# Mutations in a minibinder against defensin-like protein 249

A lone tyrosine marks the site on defensin-like protein 249 from Arabidopsis thaliana. It sits on a target strand that pairs with the backbone of an 80-residue minibinder, beside a target helix bearing leucines and a tryptophan. All structures and changes in binding described here are computed, not measured.

Target sequence: EAAGERRQWCPSKQQVFRGSCSDDGGQKCLNDLLWTWNPSVRLSPIYCDCTPKRHNKRLCDCPSMICL

Starting design: GEEEELEAFRQKPGASHRVIRVKDRYRAQIAVNEKLPGGKPRIFIILSALDSEEEARRFAEAESIDEAVDLFLELLRALQ

A model of the two together, with the target as the first chain:
């Protein structure tokens, strides 16, 4: 198997990003995780949780997102 | 499965639809914002890739969740 040929872009479904959870925090989290990785998501039901952190940061957790 | 979850959005208060663009890919999104116990924000989303700017425009211009779900079902069935 040529492991380097598999472009798996979803090594973690949880990450800290800058910004608050106010307004559309869950959407921000989804967008940021999609931007950080390159998942081949065609159709998926996804939950994304936003948890406020200090220094204007947020913990984003979308555990149901599937990367192929 | 996914069709049943998508259909459920017709009945969810506060459901929204939009097109998002990430890394030059357009994606159709139908979502509802929720609050977990303790007030923690959560979003529940069904997401699908869009193949063209025309599809993205049609989806973004949907005037209701029902129209958005109908368009989303059309996309889902075309993938099969």
């Amino acid at each position: 198997e040529a492991a380097g040929e598999r472009r798996q872009w979803c090594p973690s479904k949880q990450q800290v990003f800058r910004g608050s959870c106010s307004d559309d925090g869950g959407q921000k989290c989804l967008n940021d995780l999609l931007w950080t990785w390159n998942p081949s998501v065609r159709l998926s039901p996804i939950y994304c949780d936003c948890t406020p952190k200090r220094h204007n940061k947020r913990l984003c957790d979308c555990p149901s997102m599937i990367c192929l | 499965g996914e069709e049943e979850e998508l259909e459920a959005f017709r009945q969810k208060p506060g459901a929204s639809h939009r097109v998002i663009r990430v890394k030059d890919r357009y994606r159709a999104q139908i979502a509802v914002n929720e609050k977990l116990p303790g007030g923690k924000p959560r979003i529940f989303i069904i997401l699908s890739a869009l193949d063209s700017e025309e599809e993205a425009r049609r989806f973004a211009e949907a005037e209701s969740i029902d129209e958005a779900v109908d368009l989303f079902l059309e996309l889902l069935r075309a993938l099969q």

Each mutant is built on and compared with the working design, the best one up to that point.

## R18S/V22N/L79W

Predicted affinity for R18S/V22N/L79W is severely compromised. Beforehand, binder Arg18 lies against target Gln27, Val22 against target Leu34 and Trp35, and Leu79 against target Arg42. The mutant cannot be placed reliably on the target. A polar asparagine may suit the hydrophobic helix face poorly, but its effect is not isolated.

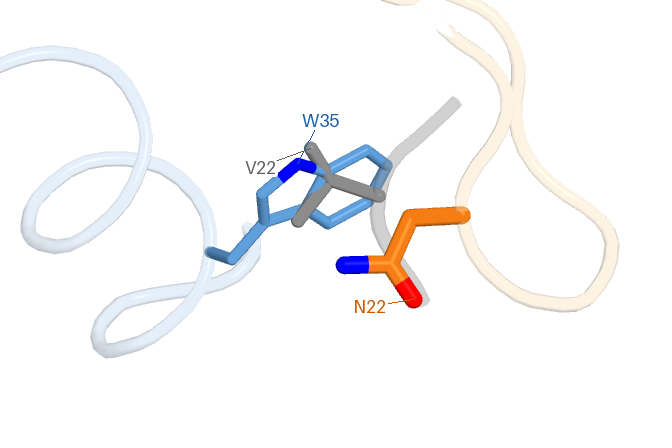
V22N near target Trp35, with the old binder overlaid on the new pose; old side chains are gray, new ones orange and target residues blue. Each close-up shows one of several predicted models, with close polar atoms joined by dashes; only those that persist from model to model count as bonds in the text.

## N33Y/L36Y/I46V

For N33Y/L36Y/I46V, we expect weaker binding than the working design's. Asn33 and Leu36, on the binder's second strand, only graze target Asp24 and Asp49, while binder Ile46 rests on target Leu43 and Pro45. Two bulky rings and a shortened side chain could each disturb the fit, but the mutant's pose is too uncertain to tell.

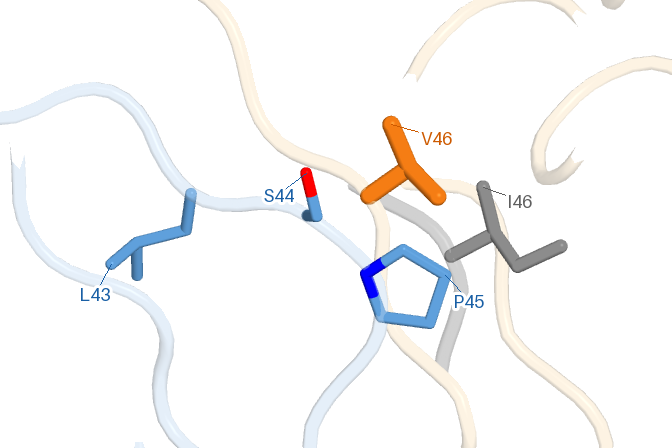
I46V beside target Leu43, Ser44 and Pro45.

## P41S/I43L

Should P41S/I43L be adopted, the target is predicted to be held more tightly. Both positions lie on the binder's third strand and keep their backbone hydrogen bonds to target Cys50 and Cys48. Ser41 adds a hydrogen bond to the backbone of target Gly26, which proline cannot donate. Binder Leu43 stays against target Gly26 and Gln27 and trades packing on Cys48 for Leu30. Either mutation may tie the strand more closely to the target helix, and both are carried forward.

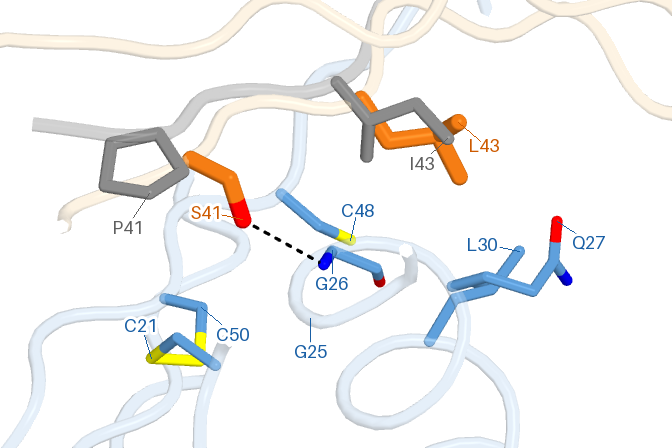
P41S and I43L among target Gly26, Gln27, Leu30, Cys48 and Cys50.

## R25Q

If R25Q is made, the binder is expected to bind slightly better. Arg25, on the binder's second strand, hydrogen-bonds to target Ser40 and the Pro39 backbone, whereas glutamine merely brushes target Asn38. The contacts do not explain the small gain. R25Q joins the working design.

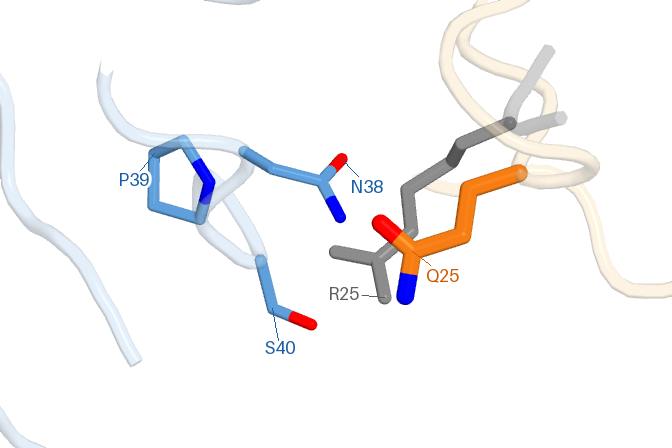
R25Q near target Asn38, Pro39 and Ser40.

## E5W/N33M/L47I

With E5W/N33M/L47I, computed affinity worsens sharply. In the working design, Glu5 touches target Pro45, Asn33 hydrogen-bonds to target Asp24, and Leu47 meets target Val41. Methionine cannot reproduce that hydrogen bond, and tryptophan adds considerable bulk. Without a trustworthy model of the mutant complex, the cause remains open.

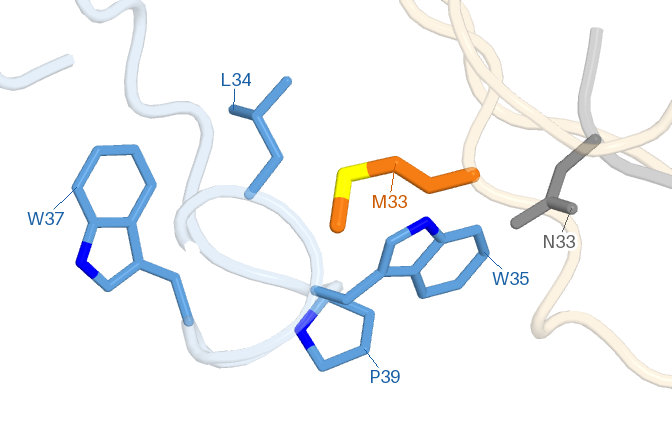
N33M, with the old binder overlaid on the new pose, and target Leu34, Trp35, Trp37 and Pro39.

## R27Y

The binder carrying R27Y roughly matches the working design in predicted binding. At this second-strand position, tyrosine preserves arginine's hydrogen bond to the backbone of target Pro39. New contacts elsewhere, including binder Ile20 against target Leu30, bring no clear benefit, and Arg27 stays.

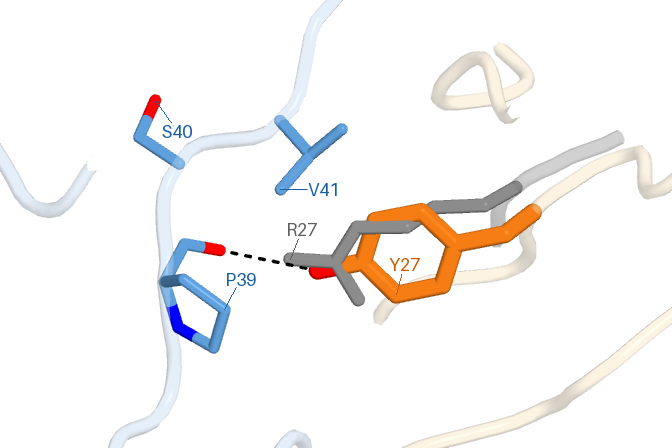
R27Y beside target Pro39, Ser40 and Val41.

## Q25Y/L47V/F72Y

Predicted affinity for Q25Y/L47V/F72Y is compromised. Binder Tyr25 settles on target Pro39, and position 47 shifts from target Val41 to Pro45. Target Leu43 loses its contact with position 72, on the binder's third helix, and with binder Glu2. Reduced cover of this leucine may contribute, as may the shorter side chain at binder position 47.

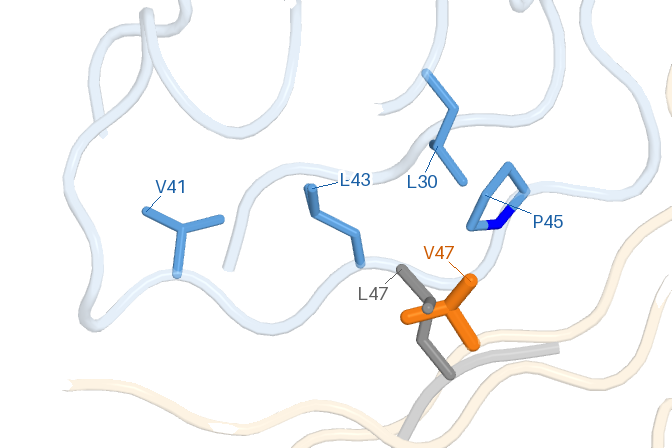
L47V with target Leu30, Val41, Leu43 and Pro45.

## K40Y/R42K/I46K

For K40Y/R42K/I46K, we expect binding on par with the working design's. Binder Tyr40 extends the contact with target Thr51 to Pro52, and Lys42 keeps the salt bridge to target Asp49, consistent with its conserved charge. Binder Lys46 gives up isoleucine's contact with target Leu43. Gains and losses may cancel, and none of these mutations is kept.

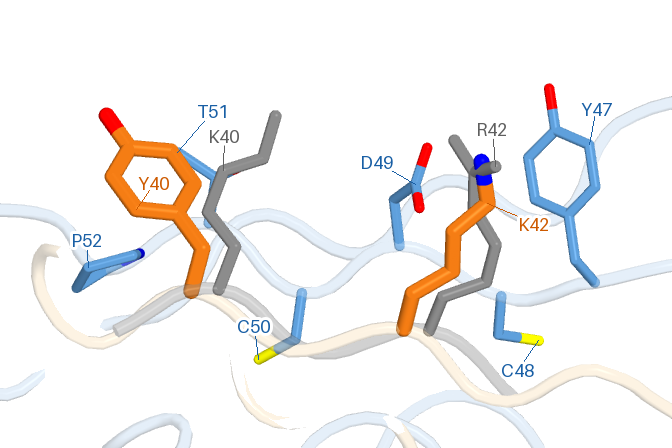
R42K and K40Y along target Tyr47, Asp49, Thr51 and Pro52.

## K40R/I45G/I46F

Should K40R/I45G/I46F be adopted, the target is predicted to be held far more tightly. Binder Arg40 rests on target Thr51, as lysine does. Gly45, between the binder's third and fourth strands, sheds side-chain contacts with target Leu30 and Ile46 but retains backbone pairing with the latter. At binder position 46, phenylalanine meets target Pro45 instead of Leu43.

Binder Gln29 and Leu43 now reach target Ile46, and binder Arg42 gains a hydrogen bond to target Tyr47. Glycine may let its neighbors close in, and aromatic rings often stack well on proline, but no single mutation can be credited. All three enter the working design.

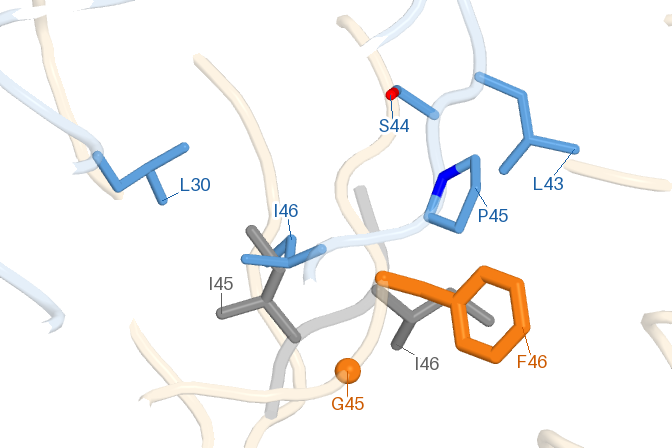
I45G and I46F with target Leu30, Leu43, Pro45 and Ile46.

## L43N/S48Y

If L43N/S48Y is made, the binder is expected to bind about equally well. Binder Asn43 loses leucine's contacts with target Leu30 and Ile46, but keeps the backbone pairing and hydrogen-bonds to target Gln27. Binder Tyr48 lies against target Arg42 and Leu43, which serine scarcely reaches. These additions may offset the lost packing. Neither mutation is retained.

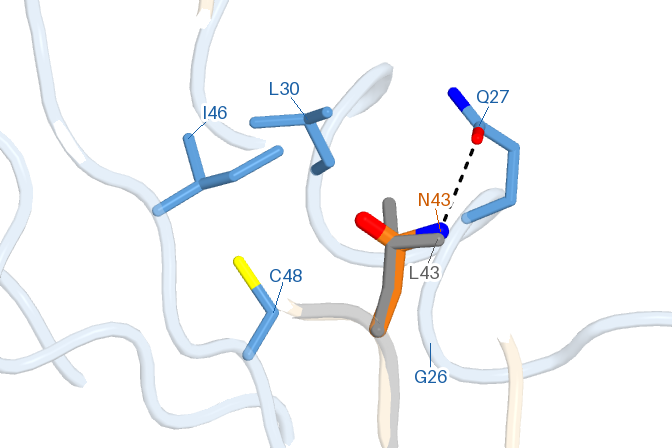
L43N among target Gly26, Gln27, Leu30, Ile46 and Cys48.

## L47H/S48H/A49Y

With L47H/S48H/A49Y, computed affinity worsens. Leu47, on the binder's fourth strand, nestles among target Leu30, Leu34 and Ile46. The more polar histidine adds a hydrogen bond to target Ser44 but leaves both leucines. Binder His48 engages target Arg42 and Leu43, while Tyr49 trades backbone pairing with target Arg42 for contacts at Pro39 and Ser40. The salt bridge from binder Asp51 to target Arg42 also disappears. The new contacts apparently fail to repay these losses.

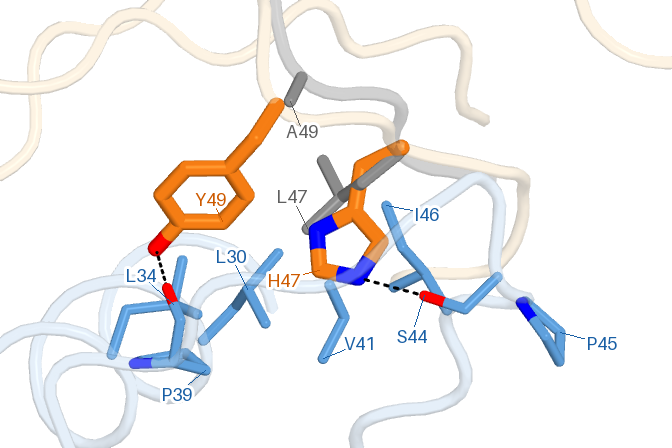
L47H and A49Y with target Leu30, Leu34, Pro39, Ser44 and Ile46.

## V22Q

The binder carrying V22Q about equals the working design in modelled binding. On the binder's first strand, glutamine loses valine's contact with target Leu34, stays against Trp35, and hydrogen-bonds to the target backbone at Asn31 and Trp35. Polar bonds seem to compensate for reduced packing, so polarity alone is unlikely to explain the earlier mutant containing V22N. Val22 remains.

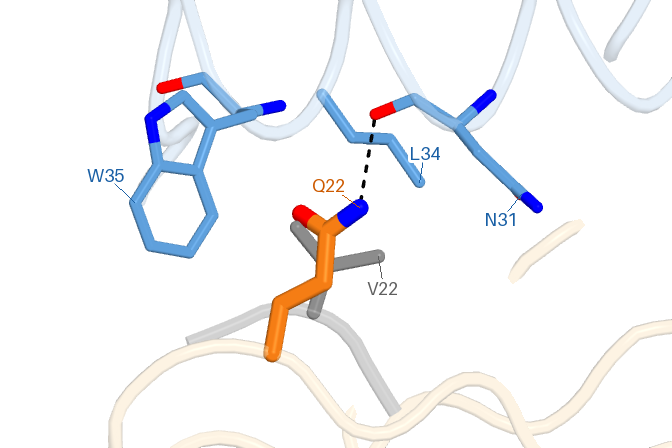
V22Q beside target Asn31, Leu34 and Trp35.

## K23I

Predicted affinity for K23I is severely compromised. Lys23, in a binder loop, lies along target Trp35 and Asn38 and hydrogen-bonds to the Trp35 backbone. The mutant has no dependable pose. Shorter, branched and uncharged, isoleucine probably cannot supply the same polar anchor at the end of the target helix.

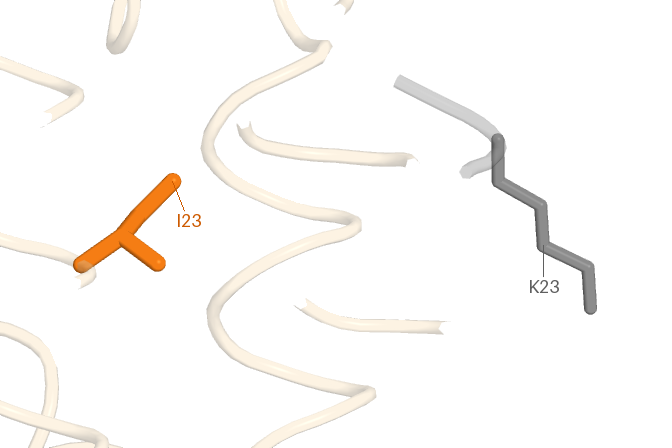
K23I, with the old binder overlaid on the new pose and no target residue near enough to draw.

## R27Y with Arg40, Gly45 and Phe46 in the binder

For R27Y in this background, we expect weaker binding than the working design's. Tyrosine keeps arginine's contacts with target Leu34 and Pro39 and adds Val41. However, binder Ala49 switches its backbone pairing from target Arg42 to Val41, and binder Asn33 loses its hydrogen bond to target Asp24. These indirect shifts may explain why a previously neutral mutation now carries a cost.

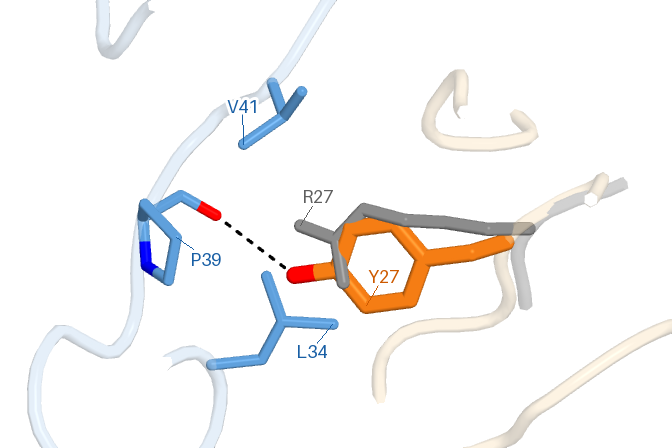
R27Y with target Leu34, Pro39 and Val41.

## A49L

Should A49L be adopted, the target is predicted to be held about as tightly. At this fourth-strand position, alanine and leucine both touch target Arg42 and pair with its backbone. The larger side chain appears to add little, and Ala49 is kept.

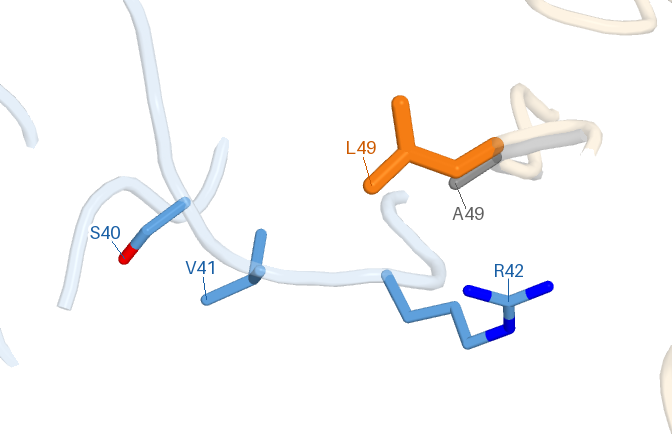
A49L near target Ser40, Val41 and Arg42.

## L79W

If L79W is made, the binder is expected to bind about equally well. Tryptophan, on the binder's third helix, rests on target Arg42 as leucine does, and is not adopted. This tolerance points toward R18S or V22N as the source of the first mutant's loss, although the background differs.

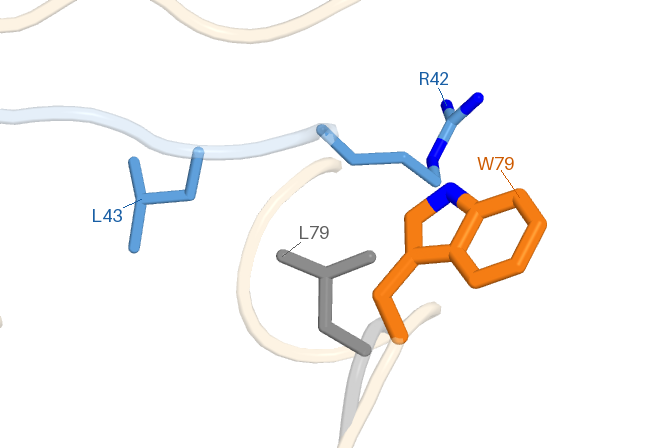
L79W beside target Arg42 and Leu43.

## R25Q/K40R/P41S/I43L/I45G/I46F

The best design overall carries these six mutations. It is predicted to bind far better than the starting design, with a confidently modelled interface.

Final design: GEEEELEAFRQKPGASHRVIRVKDQYRAQIAVNEKLPGGRSRLFGFLSALDSEEEARRFAEAESIDEAVDLFLELLRALQ

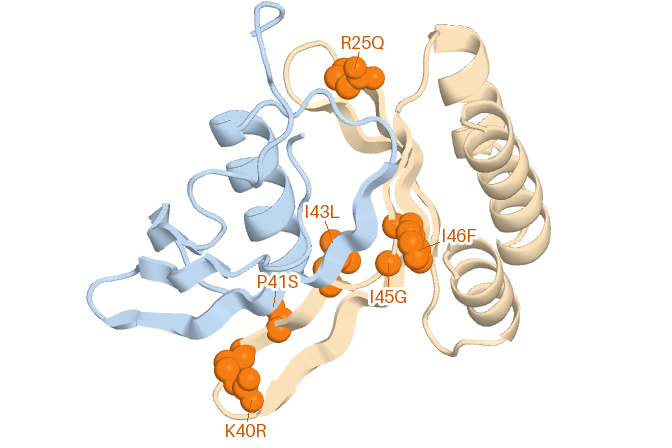
The final complex, with the target pale blue, the binder pale orange and side chains that differ from the start as orange spheres.

## What this target wants from a binder

The predictions favor backbone pairing from binder positions 41, 43, 45, 47 and 49 to target Cys50, Cys48, Ile46, Ser44 and Arg42, respectively. Along this stretch of the binder, they favor serine at 41 together with leucine at 43, and glycine at 45 together with an aromatic ring at 46 and arginine at 40.

The best model also places a positive side chain at binder position 42 against target Tyr47 and Asp49, and an aliphatic one at 47 among target Leu30, Leu34 and Ile46. Binder Phe72 and Leu76 cover target Leu43, binder Asp51 pairs with target Arg42, and binder Lys23 reaches the backbone of target Trp35.

Glutamine at binder position 22, leucine at 49 and tryptophan at 79 are tolerated without predicted gain. The clearest mutations to avoid are K23I and, in the final background, R27Y. Replacing binder Leu47 or Asn33 also appears unfavorable, though that evidence comes only from combined mutations.